# Shaping a minibinder against a hemerythrin-like protein

The target, a hemerythrin-like domain-containing protein from the Cyanobacteriota/Melainabacteria group: MKEVLKWDDKYLTDIEIIDSQHKKIFKCVNRLFDALEKLEEKEKILKLVNCLDFYTTEHFDTEEKYMIELDYPEYSEHKAAHTHFKHIYERIKHNYVYKYHKSVYVLAIHLNHTMADWLDYHLQNEDQRLAEFLRKKFKR

The starting minibinder, 83 residues long: EDLAELLRILLRLYLRLRLFSRDFRDALDEFREREDAKADDEEVEFFEELLAELKELIREILRLLIQAFEALDEELDDDDDDD

The two are predicted to dock like this:
């Protein structure tokens, strides 16, 4: 079992694009951990890190677009959560270049740990509140 | 060799602790929900402290993983620098 972040129906928003993006990020986190456990080559590890970065950015952009277009009342708080996480994530990447002597494994395990911790909370709290609002809007 | 084995052991320990931590959090949430208005604050606080200690242990293992990966990376670079 290589699932450092196990999917559960408690994360479902019932908004198909959001659920699809959440599941994709979970898959990337788990694939990255599996690659680390197998001590895969640095090129493969870095490719998985880049995929995680891409899908996370895509997901934040999707949610923020909905929040803006539909005048989500908690936009400022939800955006702040995304911004805070992005700052932590960029700080880790900065340390990869300047502190960790460009160690791809250190970058990967740090990013994987940070993402796994943050996703569990974010998906069950901020994203559930957004999903409730969106479901009401999409019924119309 | 030995470093790779250490890394595998640490990664397995890390994974097991994270899974246990999640199960512990789920159980504590279920306990709190069952005893919502009547939950003993001292019992909940005790369990929250245990969970905090578990999370700190996970951070310690992460630190060791970082050190071990840094050492592995230096070892690989030395091998690559061999003419």

Binder helix 1 lies across the target's Phe33, Glu37, His113 and Asp117 and reaches its N-terminal loop. Helix 2 follows the target helix running from Tyr105 through His113, and also meets Leu39 and Lys42.

Nothing here has been measured: all structures and effects on binding are model predictions. At each step a script alters the working design, the best so far, which is replaced only when a variant is predicted to bind better.

## Along the target's Tyr105–Asp117 helix

Step 1, R18H/E70A, is predicted to weaken binding. Binder Arg18 hydrogen-bonds to target His113 and forms a salt bridge with Asp117, whereas the shorter histidine rests against target Val4. Position 70 only grazes the target either way, so the lost polar contacts are the likelier cause.

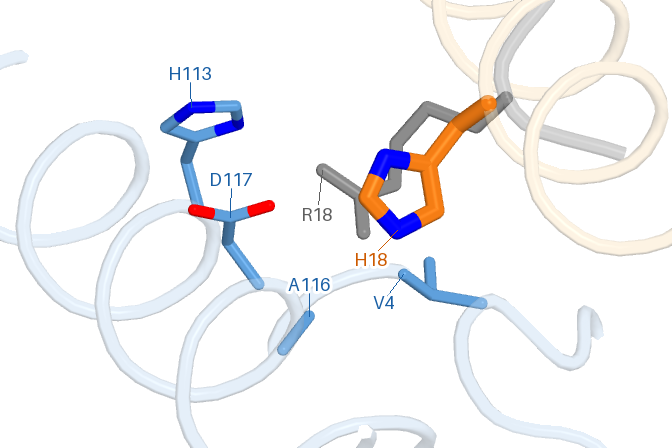
R18H near target His113 and Asp117, with the old side chain gray, the new one orange and target residues blue. Only one of the repeated predictions is pictured each time, with dashes for its possible hydrogen bonds; the text counts only contacts that most of the models share.

In step 2, I66R is strongly disfavored by the calculation. Binder Ile66 nestles against target Val106 and His110. The arginine variant cannot be placed reliably, perhaps because a long, charged side chain fits poorly where a compact hydrophobic one sits.

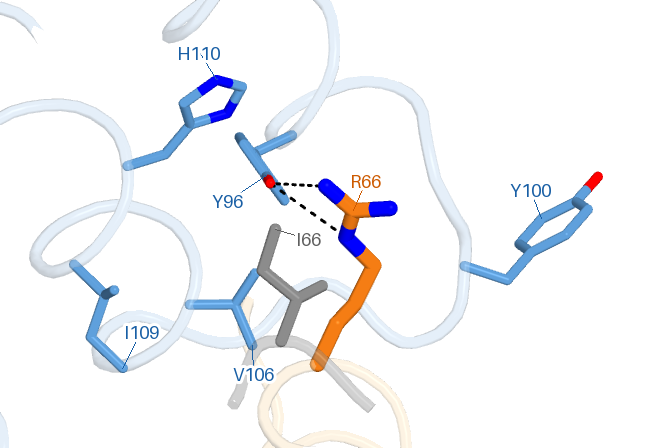
I66R beside target Val106, Ile109 and His110.

Step 3 tries L72V/D73F, which is predicted to bind worse. The smaller Val72 loses leucine's contact with target Tyr105, while Phe73 stays against target Ser103 but cannot replace aspartate's salt bridge to Lys42. Binder Arg18 also changes partners, so several losses may contribute.

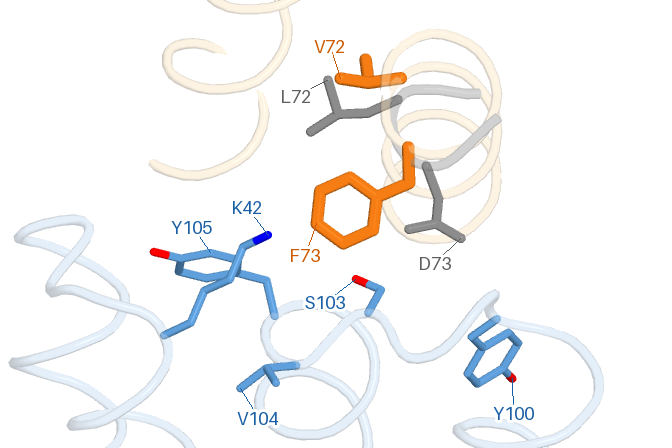
L72V/D73F near target Lys42 and Tyr105, with the old binder overlaid on the new pose.

Step 4, L72Y, is predicted to strengthen binding and joins the working design. Both side chains touch target Tyr105, but an aromatic ring plausibly offers it a broader surface. Farther away, binder Arg22 gains a salt bridge to target Asp8 and a hydrogen bond to the Lys6 backbone, which may also help.

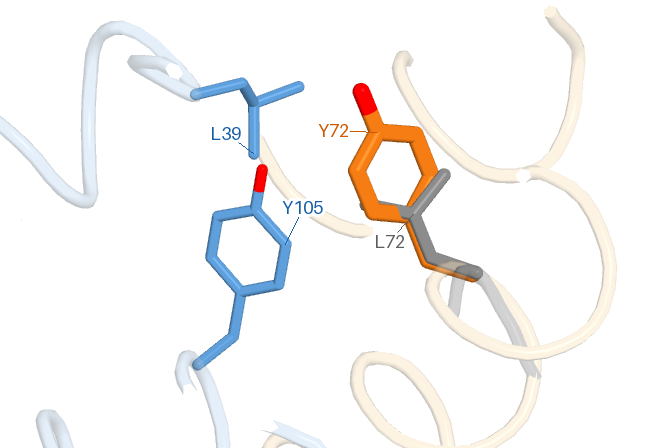
L72Y beside target Leu39 and Tyr105.

## Around target Leu39 and out to the rim

With L11A/Y72L, step 5 is predicted to bind far more weakly. Alanine keeps binder Leu11's contact with target Glu37 but cannot reach Phe33, and residue 72 trades target Tyr105 for Leu39. Undoing the previous gain probably explains part of the drop, and thinner hydrophobic packing at Phe33 may add to it.

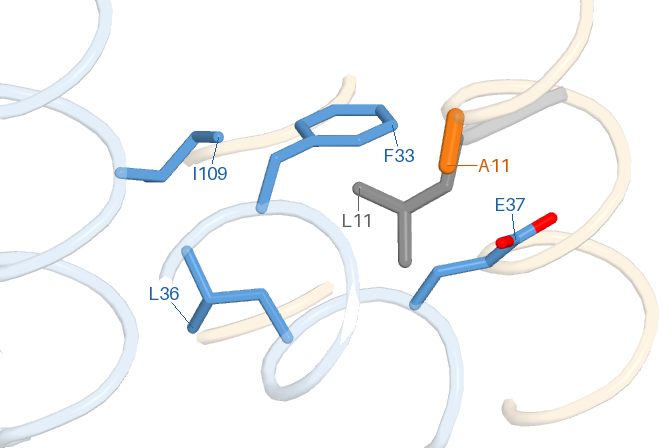
L11A facing target Phe33 and Glu37.

Step 6, L19Y/L76Q, leaves predicted binding about the same. Where binder Leu19 only brushes target Glu3, tyrosine lies against it and hydrogen-bonds to its backbone. Gln76 gives up leucine's faint contacts with target Lys42 and Tyr105. Losses elsewhere may offset the new bond.

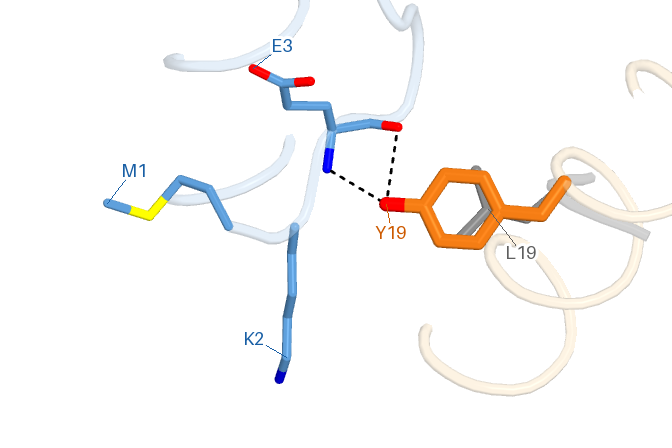
L19Y near target Met1, Lys2 and Glu3.

The calculation is essentially indifferent to D73Q in step 7. Glutamine remains against target Ser103 but drops the salt bridge to Lys42. That bridge therefore looks dispensable, and its loss alone is unlikely to explain step 3.

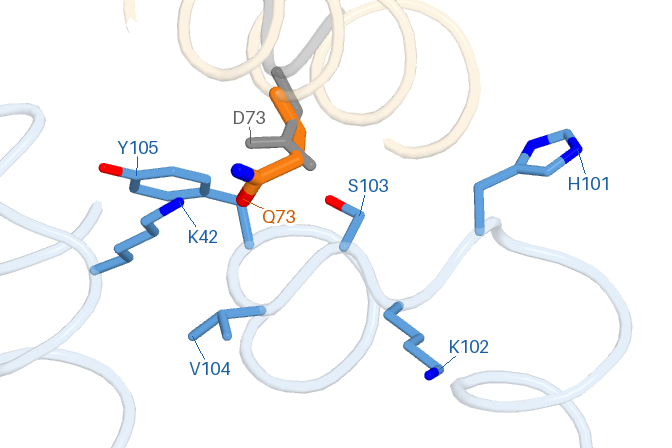
D73Q beside target Lys42 and Ser103.

Step 8, F69R/D77E, is predicted to weaken binding greatly. Binder Phe69 sits among target Leu36, Leu39, Tyr105 and Ile109. Arginine loses the leucines and brings a charge into nonpolar surroundings, which is usually costly. Glu77 also lets go of target Lys42, so the two effects are not separated here.

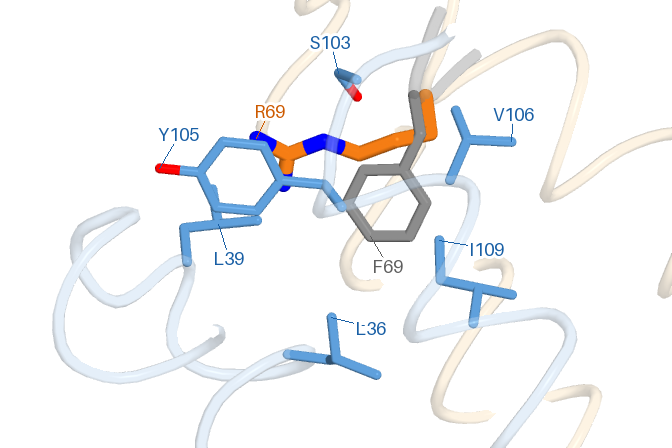
F69R among target Leu36, Leu39, Tyr105 and Ile109.

In step 9, L15Y makes little difference to predicted binding. Tyrosine preserves leucine's contacts with target Val4 and Phe33 and extends to Lys2 and Glu3. Binder Arg12 and Arg22 lose salt bridges, possibly cancelling any benefit of the added surface.

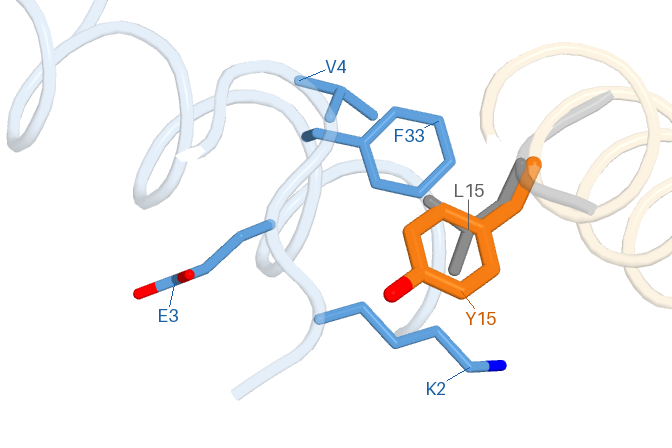
L15Y with target Lys2, Glu3, Val4 and Phe33.

Step 10 brings I58T/D77S, predicted to bind about as well as the working design. Thr58 loses isoleucine's glancing contact with target His113, and Ser77 loses aspartate's salt bridge to target Lys42. Since this bridge seems expendable too, F69R becomes the likelier cause in step 8.

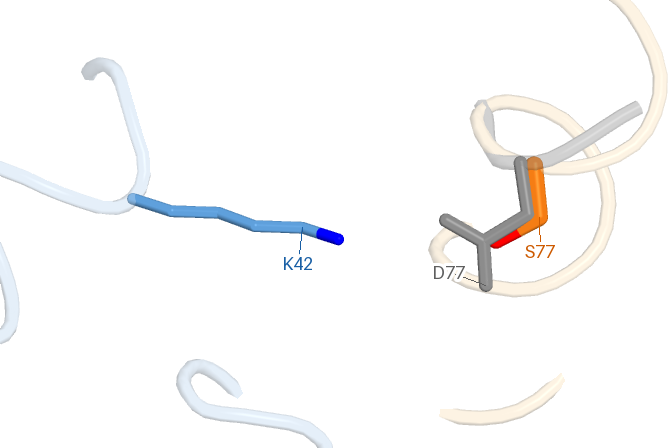
D77S near target Lys42.

## From target Glu37 across to Asp117

For step 11, R8E/D77Q, the prediction is much weaker binding. Binder Arg8 skims target Glu37 and Leu39; glutamate settles against Leu39, while Gln77 leaves target Lys42 for Tyr100. The whole pose shifts, pulling binder Leu11 off target Phe33 and Glu37. Reversing a charge near Glu37 is a plausible trigger, though it is not tested alone.

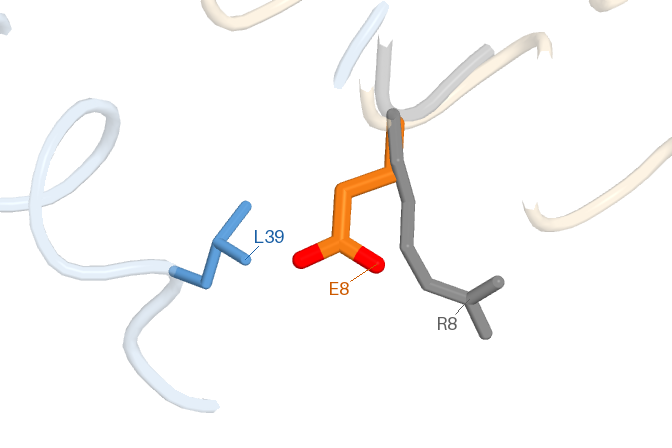
R8E near target Leu39, with the old binder overlaid on the new pose.

Step 12, R18Y/Y72F, is disfavored by the calculation. Tyr18 lies against target Val4, His113 and Ala116 and hydrogen-bonds to the Asp117 backbone, but lacks arginine's salt bridge. Phe72 retains contact with target Tyr105 and adds Leu39, so suspicion falls mainly on position 18.

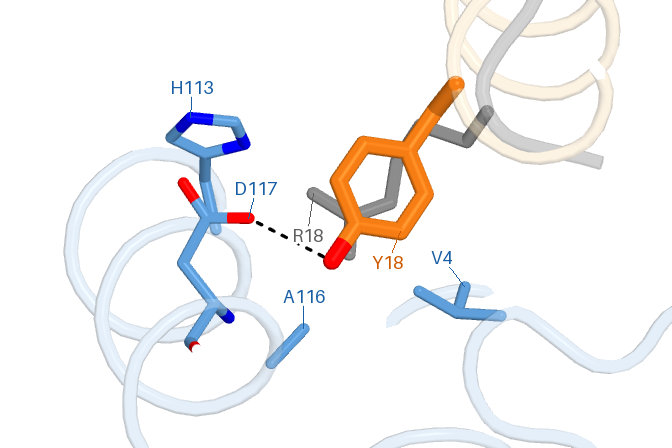
R18Y among target Val4, His113, Ala116 and Asp117.

R8Y/R18Y, in step 13, is predicted to bind far worse. Tyr8 leans on target Glu37 more than arginine does, and Tyr18 again offers target Asp117 a hydrogen bond without a complementary charge. Binder Leu11 also slips off target Phe33, which may deepen the loss.

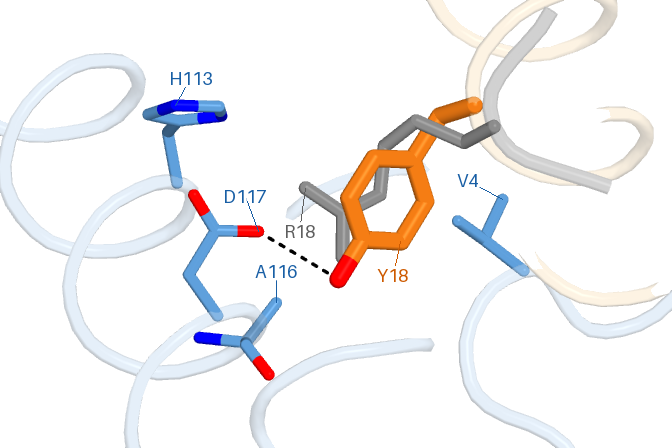
R18Y beside target Val4, Ala116 and Asp117.

Step 14, F69L, is predicted to weaken binding sharply. Leucine still meets target Tyr105 and Ile109 but no longer reaches Leu36 or Leu39. Arginine misses the same residues in step 8, which suggests that this pocket needs phenylalanine's size and shape as well as its hydrophobicity.

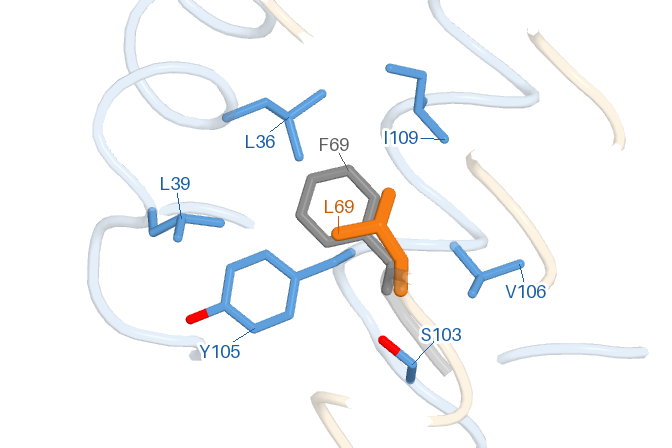
F69L among target Leu36, Leu39, Tyr105 and Ile109.

## The target's N-terminal loop and His113

In step 15, L15P/D26E is predicted to bind more weakly. Residue 15 still touches target Val4 and Phe33, and residue 26 still pairs with target Lys10, so these contacts do not explain it. Proline lacks a backbone NH and may disturb helix 1, where binder Arg22 loses its bridge to target Asp8.

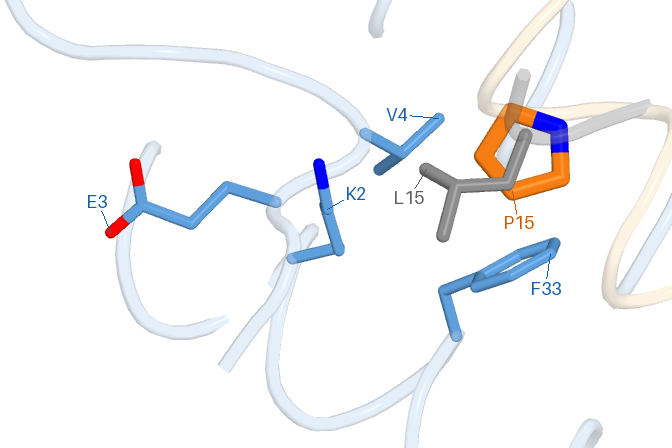
L15P near target Val4 and Phe33.

Step 16, L15R/L62F, is predicted to bind more tightly, and both changes enter the working design. Arg15 keeps leucine's contacts with target Val4 and Phe33, reaches Lys2 and Glu3, and forms a salt bridge with Glu37, although it approaches the positive charge of Lys2. Phe62 adds target His110 to leucine's contacts with Ile109 and His113. Either change, or both, could supply the gain.

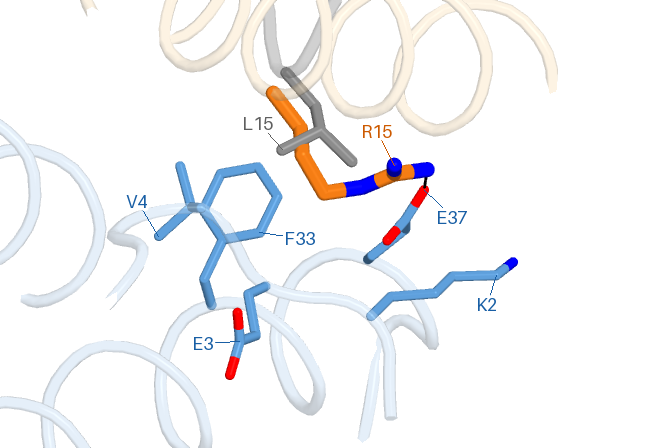
L15R with target Lys2, Val4, Phe33 and Glu37.

Predicted binding holds steady with R59N in step 17. Binder Arg59 has no lasting partner on the target, whereas asparagine hydrogen-bonds to His113. Such a bond may gain little because both groups could otherwise bond to water.

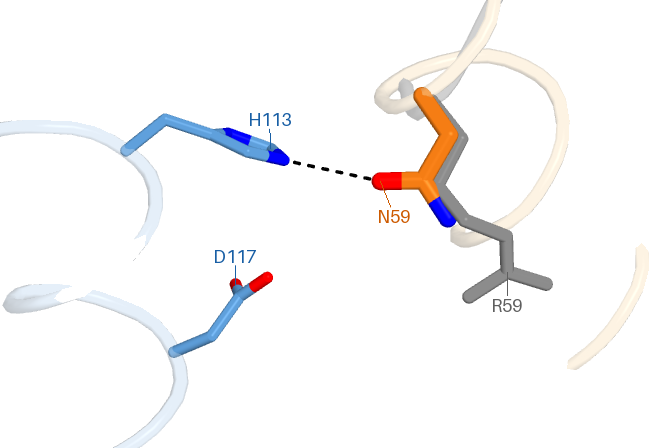
R59N near target His113 and Asp117.

Step 18, R22F/D73Q, is neither favored nor disfavored. Phe22 exchanges arginine's polar links to target Lys6, Asp8 and Tyr11 for contact with Leu5 and Asp120, and removes a positive charge near Lys10. Gln73 again gives up target Lys42. Gains and losses apparently balance, and neither change is kept.

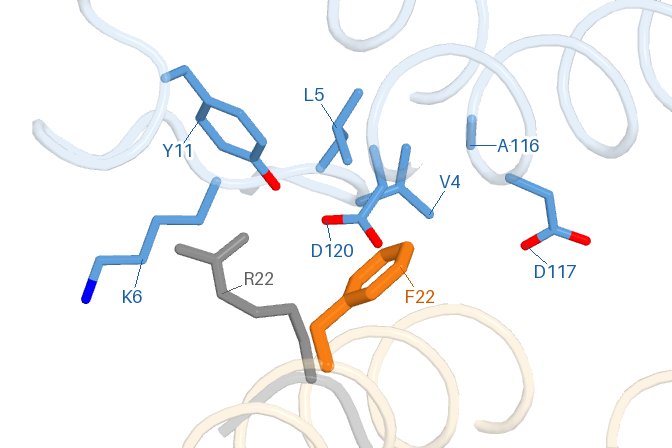
R22F among target Leu5, Lys6, Tyr11 and Asp120.

## The whole interface

The best design carries L15R/L62F/L72Y and is predicted to bind far better than the start, with a confidently modelled interface. Its sequence: EDLAELLRILLRLYRRLRLFSRDFRDALDEFREREDAKADDEEVEFFEELLAELKELIREIFRLLIQAFEAYDEELDDDDDDD

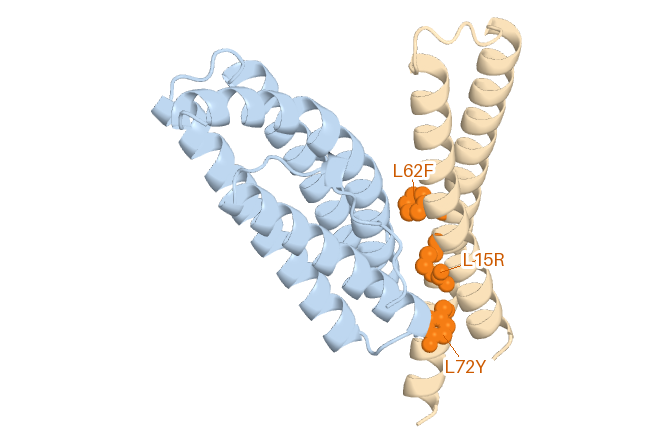
The final complex, with the target pale blue, the binder pale orange and the changed side chains as orange spheres.

On helix 2, the predictions favor well-fitted hydrophobic and aromatic side chains. Binder Phe69 spans the pocket between target Leu36, Leu39, Tyr105 and Ile109, binder Ile66 covers target Val106 and His110, and binder Tyr72 is preferred to leucine beside target Tyr105.

On helix 1, they favor keeping Leu11 against target Phe33 and Arg18 paired with target Asp117, although that evidence comes from double changes. They also favor Arg15, which combines nonpolar contact with a salt bridge to target Glu37, together with helix 2's Phe62 against target His110 and His113.

The rim is more forgiving. Either salt bridge to target Lys42 can go at little predicted cost, and variants with new hydrogen bonds from binder positions 19 or 59 bring no clear gain. The calculations argue against arginine at 66 or 69 and a smaller side chain at 69 and, less directly, against alanine at 11, an uncharged residue at 18, an acid at 8 and proline within helix 1.